# Fitting a nanobody to a DUF1488 protein

The surface this nanobody covers is a patch of helices, an adjoining loop and the C-terminal tail of a DUF1488 domain-containing protein from Pseudomonadota. All structures and binding effects here are computed, not measured.

Target: MVRRTHTPCAGGHDIPLSFPNGSRSYDPTRRRVRFWGYDSALEITFFVEVDALMPVDPQSEADPESAHAEAIALQAFDEGVARIREVAAAVHARRPAYSHHLTLSDF

Starting nanobody, numbered sequentially along the chain: QVQLVESGGGLVQAGGSLRLSCAASGSISKNNTMGWYRQAPGKQRELVAAITVVEALIYADSVKGRFTISRDNAKNTVYLQMNSLKPGDTAVYYCNLFDAENGRPKQYWGQGTQVTVSS

The two are predicted to dock like this:
Amino acid sequence: MVRRTHTPCAGGHDIPLSFPNGSRSYDPTRRRVRFWGYDSALEITFFVEVDALMPVDPQSEADPESAHAEAIALQAFDEGVARIREVAAAVHARRPAYSHHLTLSDF
Amino acid sequence: QVQLVESGGGLVQAGGSLRLSCAASGSISKNNTMGWYRQAPGKQRELVAAITVVEALIYADSVKGRFTISRDNAKNTVYLQMNSLKPGDTAVYYCNLFDAENGRPKQYWGQGTQVTVSS
């Protein structure tokens, strides 16, 4: 059943978020990684900022659009995915929405 | 304010080991990124290893397999176990803390500890 409400948790089930696949994508322009969770059948979009994934290198002008920058960001995401999903679920439970931007301070 | 105190540096022969420690004190968020950078004379400072807020471990390619970062969150202390040291590891090692709980991201740096690896 497709839900049209503004609040994703308005469905007929109190099921914790699920993350049935490991899909994620790197956005160098916005400096974040996108991934998805599901509140029952409702897809919830999550973004996690790169500052939460990787240390800042103040003396490097690394190109954020390089394949190297993408590889490091996605590796950090994958290594931290359990913690990232835990925070994503907590943020969504506290303030249900169709999308969330997880910042450094959320962790 | 946050203060970082490094210890464990020194002179060691190639092939030897050292363990660096960095204790953070002051107004520190519960969750933060801590890590180690190094700078050799005439070179840019480079990341060596870090533990991020998402619990990912990041290592420079040049140290993978030889260095191990770990941390004791109760003590706000990070450790760098450096094994199989090479003359090229000679540098000043700096502890870094990246804190998010103060409403804005901010970096803190230690004063550095010298590591010298003799051949």
């Amino acid at each position: 059943m497709v839900r049209r409400t503004h609040t994703p948790c308005a469905g007929g089930h109190d099921i914790p978020l699920s993350f049935p696949n490991g899909s994620r994508s790197y956005d160098p322009t916005r400096r974040r990684v996108r991934f998805w969770g599901y509140d029952s059948a409702l897809e919830i979009t999550f973004f996690v900022e790169v500052d939460a994934l990787m240390p800042v290198d103040p003396q490097s002008e690394a190109d954020p659009e390089s394949a190297h920058a993408e590889a490091i960001a996605l590796q950090a995401f994958d290594e931290g995915v359990a913690r990232i999903r835990e925070v994503a679920a907590a943020v969504h439970a506290r303030r249900p929405a169709y999308s969330h931007h997880l910042t450094l301070s959320d962790f | 304010q946050v203060q970082l105190v490094e210890s464990g540096g020194g002179l060691v022969q190639a092939g030897g080991s050292l363990r660096l420690s960095c204790a953070a004190s002051g107004s520190i968020s519960k969750n933060n990124t801590m890590g180690w950078y190094r700078q050799a004379p005439g070179k840019q400072r480079e990341l060596v290893a870090a533990i991020t807020v998402v619990e990912a471990l990041i290592y420079a390619d040049s140290v993978k397999g030889r260095f191990t970062i770990s941390r004791d969150n109760a003590k706000n202390t990070v450790y760098l176990q450096m094994n199989s040291l090479k003359p090229g590891d000679t540098a000043v090692y700096y502890c870094n803390l990246f804190d998010a709980e103060n409403g804005r991201p901010k970096q803190y740096w230690g004063q550095g500890t010298q590591v010298t690896v003799s051949s």

The binder's CDR2 lies against the target's helices, CDR1 and CDR3 reach the tail at target L104–F107, and framework residues help cover the target's M54–D57 loop. Each trial makes substitutions in the template, the best binder so far, and is compared with it.

## CDR2 and the helical face

Q: Binder T52 packs on target L53 and M54 and hydrogen-bonds to the L53 backbone. Does predicted binding go down after T52→M?

A: Yes, sharply, and no reliable complex emerges. Methionine lacks the hydroxyl and may be too long for this spot.

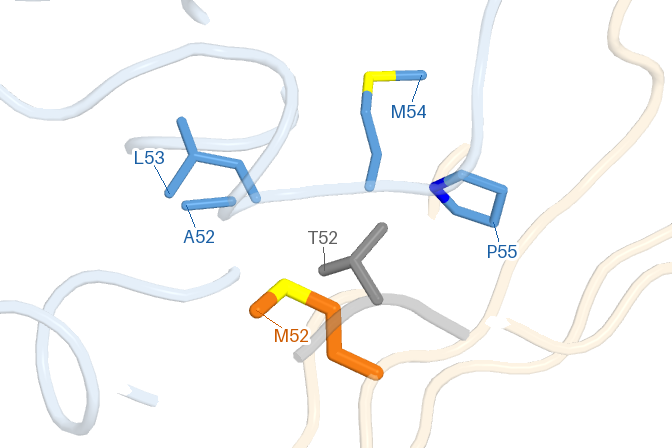
T52→M beside target A52–P55, with the old side chain gray, the new one orange and target residues blue. These views use one predicted model apiece and draw its polar contacts as dashes; the text follows the consensus of the predictions, so the two can differ.

Q: Binder E55 grazes target R83, A56 rests on target A76 and E79, and the L57 backbone bonds to that E79. Does E55→Y/A56→N/L57→I improve modelled attachment?

A: No, it is far weaker, with no dependable placement. Crowding against the helix is plausible, but no single substitution can be blamed.

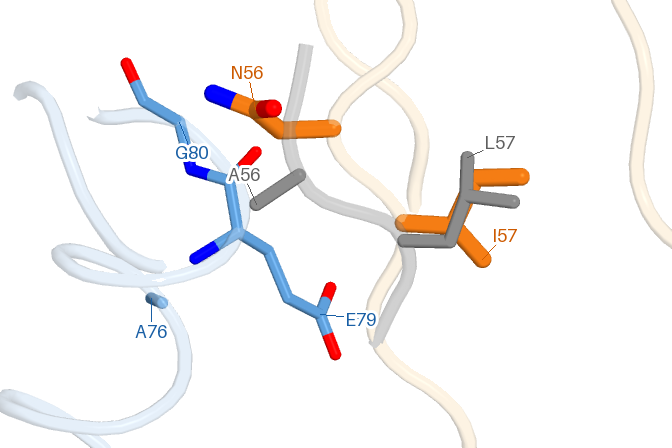
A56→N and L57→I overlaid on the template's pose, near target A76, E79 and G80.

Q: Binder E55 only brushes target R83, as binder Q107 does target V56 and P58. Is E55→G/Q107→N predicted to be the better binder?

A: No, it is comparable, and the template stays. Glycine makes no lasting contact and asparagine keeps the same light touch, suggesting both positions are peripheral.

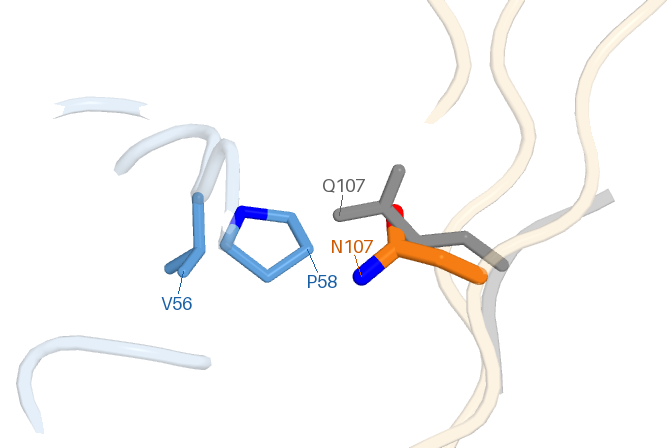
Q107→N near target V56 and P58.

Q: Binder V54 packs on target L53, G80, I84 and F107, binder I58 on target A76, and binder Q107 skims the loop. What should we expect from V54→I/I58→L/Q107→N?

A: Expect weaker binding. I54 trades target L53 for R83, L58 adds target M54 and Q75, and N107 stays marginal. Binder N31 and V53 lose target F107, which may outweigh the gains.

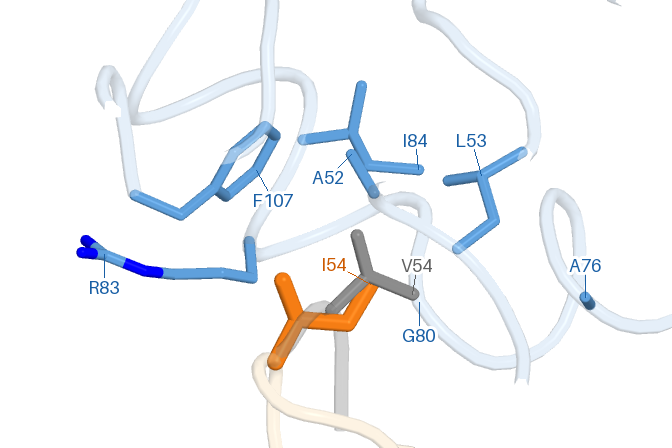
V54→I among target L53, G80, R83, I84 and F107.

## The tail and the neighboring helices

Q: Binder A100, in CDR3, sits on target L104 and S105. Is A100→H a predicted gain in binding?

A: Yes, and it becomes the template. Histidine touches the same residues, probably covering them more fully with its ring. Binder Y37 and I58 also gain packing elsewhere.

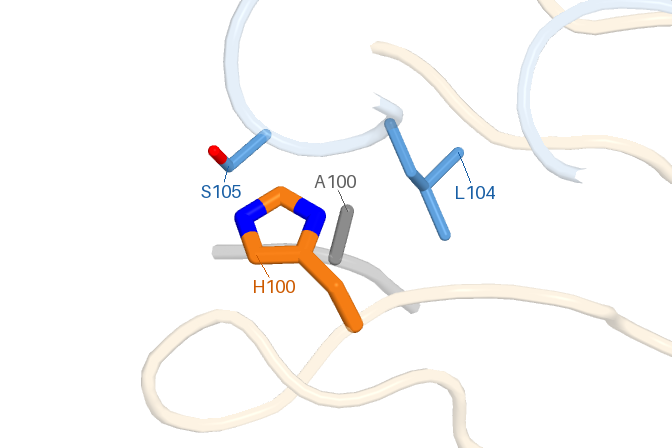
A100→H beside target L104 and S105.

Q: The backbone of binder L57 hydrogen-bonds to target Q75 and E79. Does computed binding drop after L57→A?

A: Yes. Alanine hardly reaches either residue, and binder F98 loses target D51 and L104, despite a new salt bridge from binder E55 to target R83. Leucine's side chain may hold its backbone in bonding position.

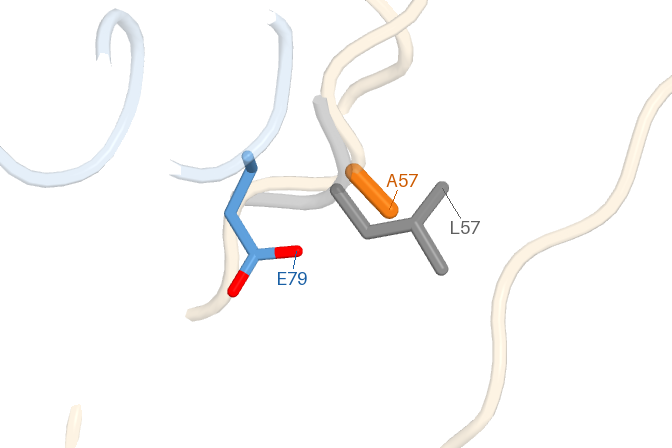
L57→A near target E79.

Q: Binder N31 bonds to and packs on target F107, V54 lies between helices and tail, and F98 covers target D51, V56 and L104. Does N31→S/V54→I/F98→V attach better in the model?

A: Yes, and all three are carried forward. S31 only grazes target L104, I54 swaps target L53 for R83, and V98 keeps just target V56. Binder Y59 gains a backbone bond to target Q75, but with so much lost, the contacts do not explain the improvement.

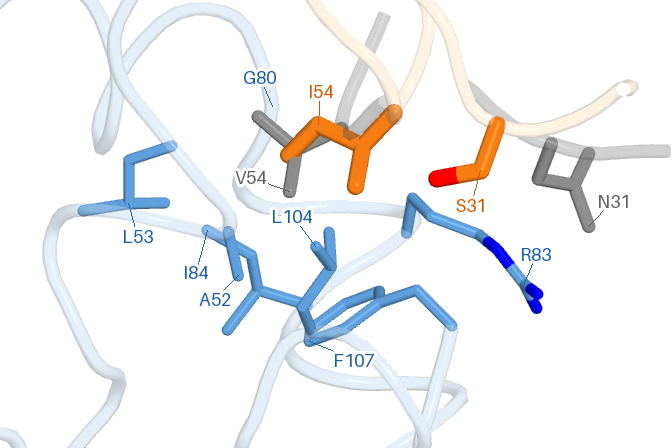
V54→I and N31→S near target L53, R83, I84, L104 and F107.

Q: Binder I58 packs along a target helix at Q75, A76 and E79. Is I58→L predicted to bind better?

A: No, far worse. Leucine keeps those contacts and adds target P55, while binder V98 loses target V56. Its different branching may disturb the loop's fit in this template.

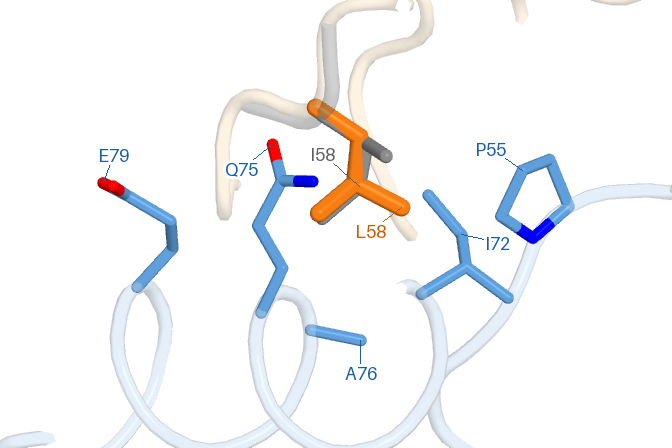
I58→L among target P55, I72, Q75, A76 and E79.

Q: Binder A56 touches target E79, I58 lies along the same helix, and V98 touches target V56. What is expected of A56→Y/I58→L/V98→W?

A: Expect much weaker binding, with no trustworthy pose. Two large rings could crowd the interface, though I58→L alone is already costly here.

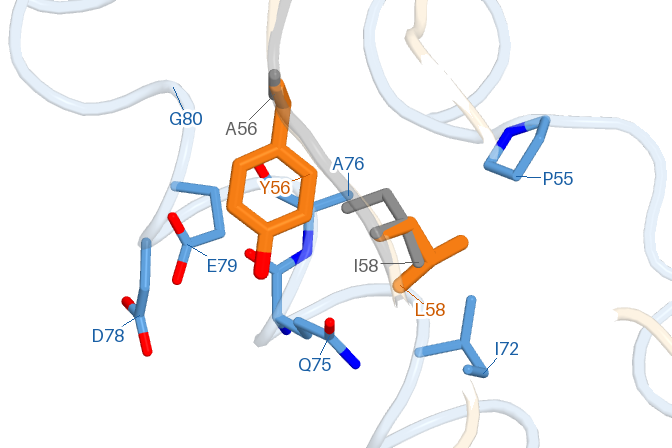
I58→L and A56→Y overlaid on the template's pose, near target Q75, A76 and E79.

## Around the target's loop

Q: Binder T33, in CDR1, packs on target P55. Does T33→H count as a predicted gain?

A: No, it loses binding. Histidine bonds to the backbone of target D51 and M54 and packs on L53–P55. However, binder L47 loses target P55, and binder I58 and Y59 lose target Q75, so the ring may cost some fit elsewhere.

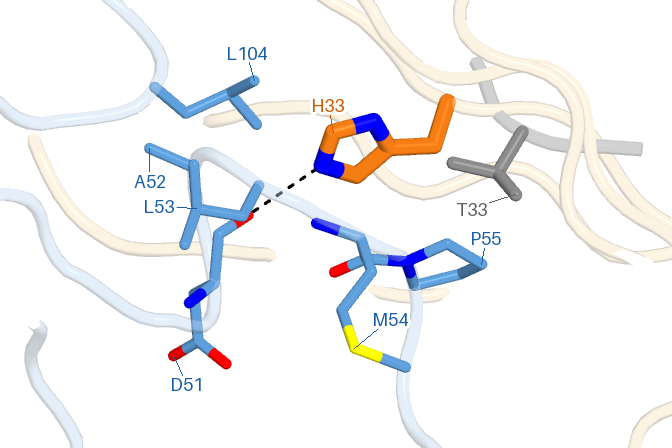
T33→H beside target D51–P55 and L104.

Q: Binder T33, A56 and Q107 pack on target P55, E79 and V56, respectively. Does modelled binding fall after T33→L/A56→L/Q107→R?

A: Yes, steeply, and the binder shifts. L33 moves to target M54, and L56 stays on target E79. R107 forms salt bridges with target D51 and E61 but approaches the positive target R31. That repulsion and lost helix packing at binder 54 and 58 may both contribute.

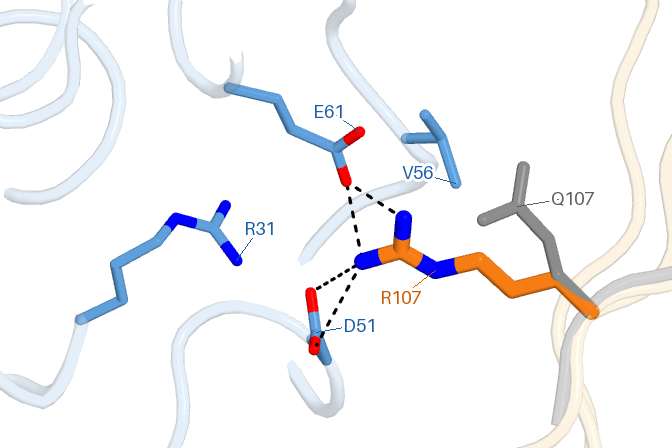
Q107→R near target R31, D51, V56 and E61, with the old binder overlaid on the new pose.

Q: Binder T33 rests on target P55, and I58 on target Q75, A76 and E79. Is attachment predicted to improve with T33→H/I58→L?

A: No, it is about as before, so the template stays. H33 makes its backbone bonds again, and L58 trades target E79 for M54. Each substitution hurts alone, so their effects seem to depend on one another, perhaps through that shared M54.

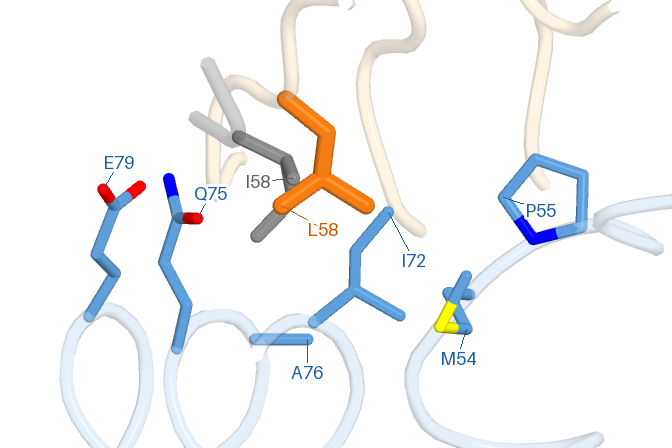
I58→L among target M54, P55, Q75, A76 and E79.

Q: Binder T33 and V98 touch neighboring loop residues, target P55 and V56. Is T33→H/V98→F the better binder by prediction?

A: Yes, and the pair enters the template. H33 bonds to the backbone of target D51 and M54, while F98 spans target D51, P55, V56 and L104. Since T33→H alone is a loss, the phenylalanine appears to make the difference, probably by bridging loop and tail.

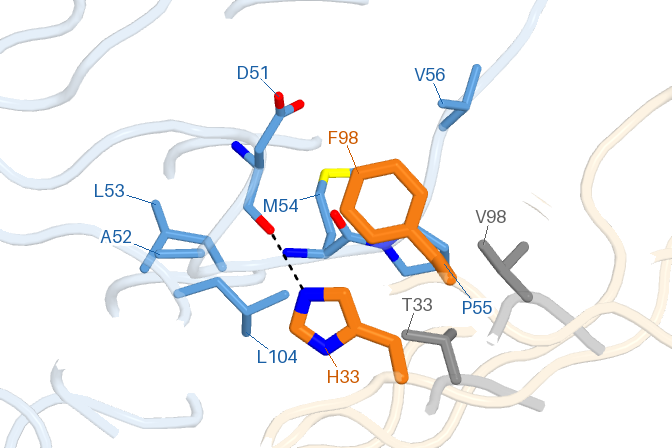
T33→H and V98→F around target D51–V56 and L104.

Q: Binder H33 bonds to the backbone of target D51 and M54 and packs on A52, M54 and P55. What should we expect from H33→Y?

A: Expect far weaker binding. Tyrosine bonds to the target A52 backbone instead, and binder F98 loses target D51 and P55. The longer side chain probably cannot reproduce histidine's bonding geometry and unsettles its neighbor.

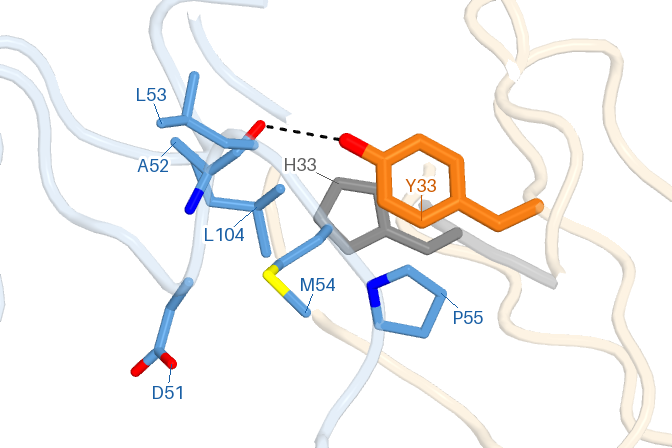
H33→Y beside target D51–P55 and L104.

Q: Binder A50 packs on target P55, and D99 brushes target L104. Does A50→H/D99→S gain binding in the model?

A: No, it loses heavily. Both positions keep their contacts, but binder H33 and Y37 lose their backbone bonds to target M54 and V56. The bulk of H50 may push the loop away, though D99→S could also contribute.

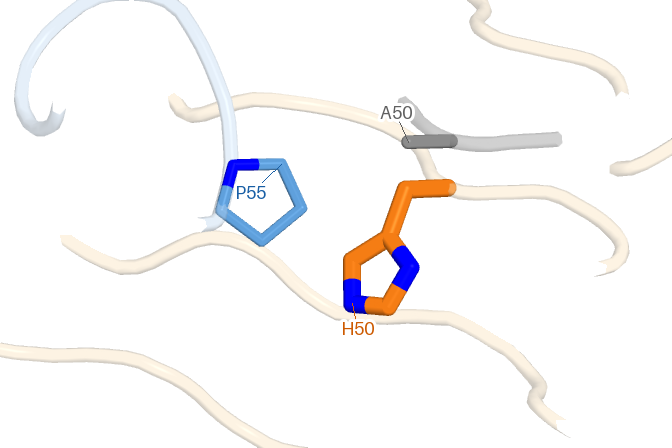
A50→H against target P55.

## Where the tail meets CDR1, CDR2 and CDR3

Q: Binder S31 and H100 both pack on target L104. Does predicted binding go down after S31→N/H100→K?

A: No, it stays level, and the template is kept. N31 adds bonds to the backbone of target L104 and S105, while K100 leaves L104 for salt bridges with target E49 and D51. The polar gains may merely offset lost packing.

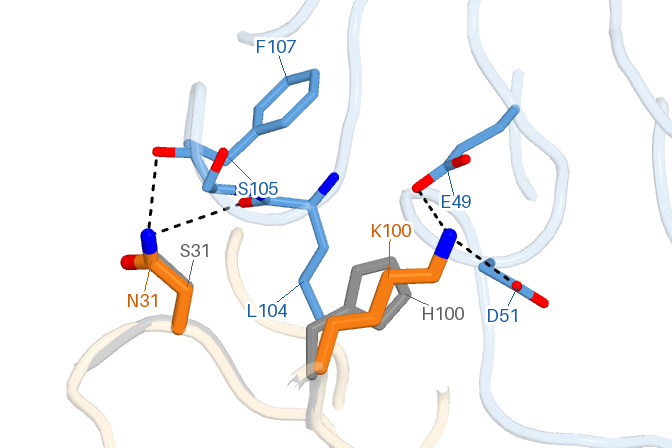
S31→N and H100→K near target E49, D51, L104, S105 and F107.

Q: Binder I54 packs on target G80, R83, I84 and F107. Is the binder predicted to attach better after I54→V?

A: Yes, and valine is kept. It gives up target I84, but binder S31 now packs on target F107 and bonds to its backbone, and binder L57 gains a backbone bond to target Q75. One methyl group fewer may let the tail and helix settle closer.

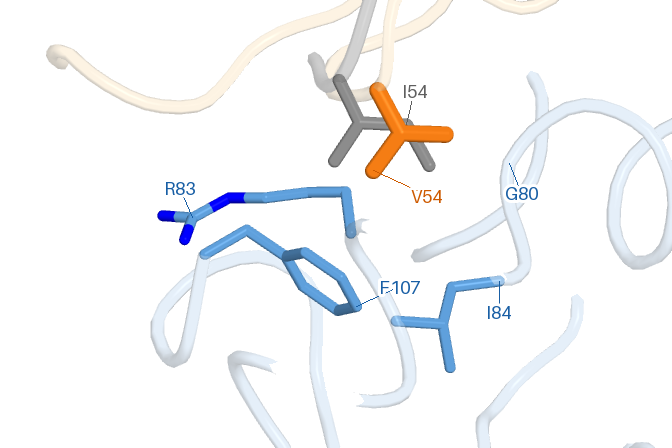
I54→V among target G80, R83, I84 and F107.

## What this target wants

That variant is the best overall, with a confidently modelled interface and much better predicted binding than the start. It differs from the start by N31→S/T33→H/A100→H.

Final nanobody: QVQLVESGGGLVQAGGSLRLSCAASGSISKSNHMGWYRQAPGKQRELVAAITVVEALIYADSVKGRFTISRDNAKNTVYLQMNSLKPGDTAVYYCNLFDHENGRPKQYWGQGTQVTVSS

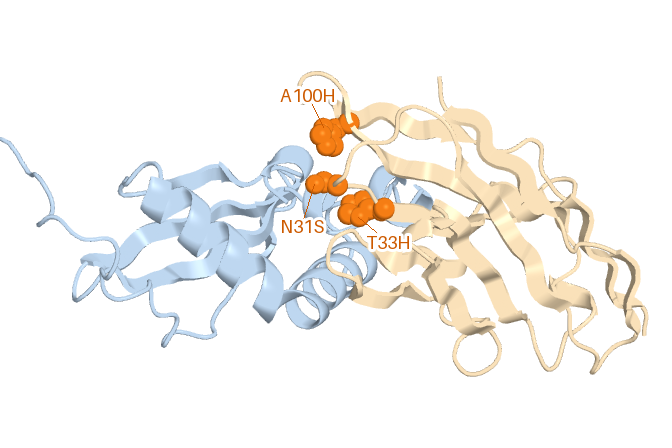
The final complex, with the target pale blue, the binder pale orange and side chains that differ from the start as orange spheres.

Along the target's D51–V56 stretch, the predictions favor backbone hydrogen bonds from binder H33 and Y37, with H33 supported by an aromatic F98. Compact A50 and T52 complete that fit. On the tail, they favor a histidine ring at binder 100 over target L104 and S105, with small, polar S31 and nonpolar V53 reaching target F107. On the helical face, they favor compact V54 and A56, leucine at 57 and isoleucine at 58.

The predictions argue against methionine at binder 52, tyrosine at 33, alanine at 57 and, in most combinations, leucine at 58. Larger residues at 50 and 56 also look risky, though they are tested only alongside other substitutions. Neither variant that adds salt bridges through lysine or arginine improves predicted binding, so a new contact is best judged by what it does to the fit around it.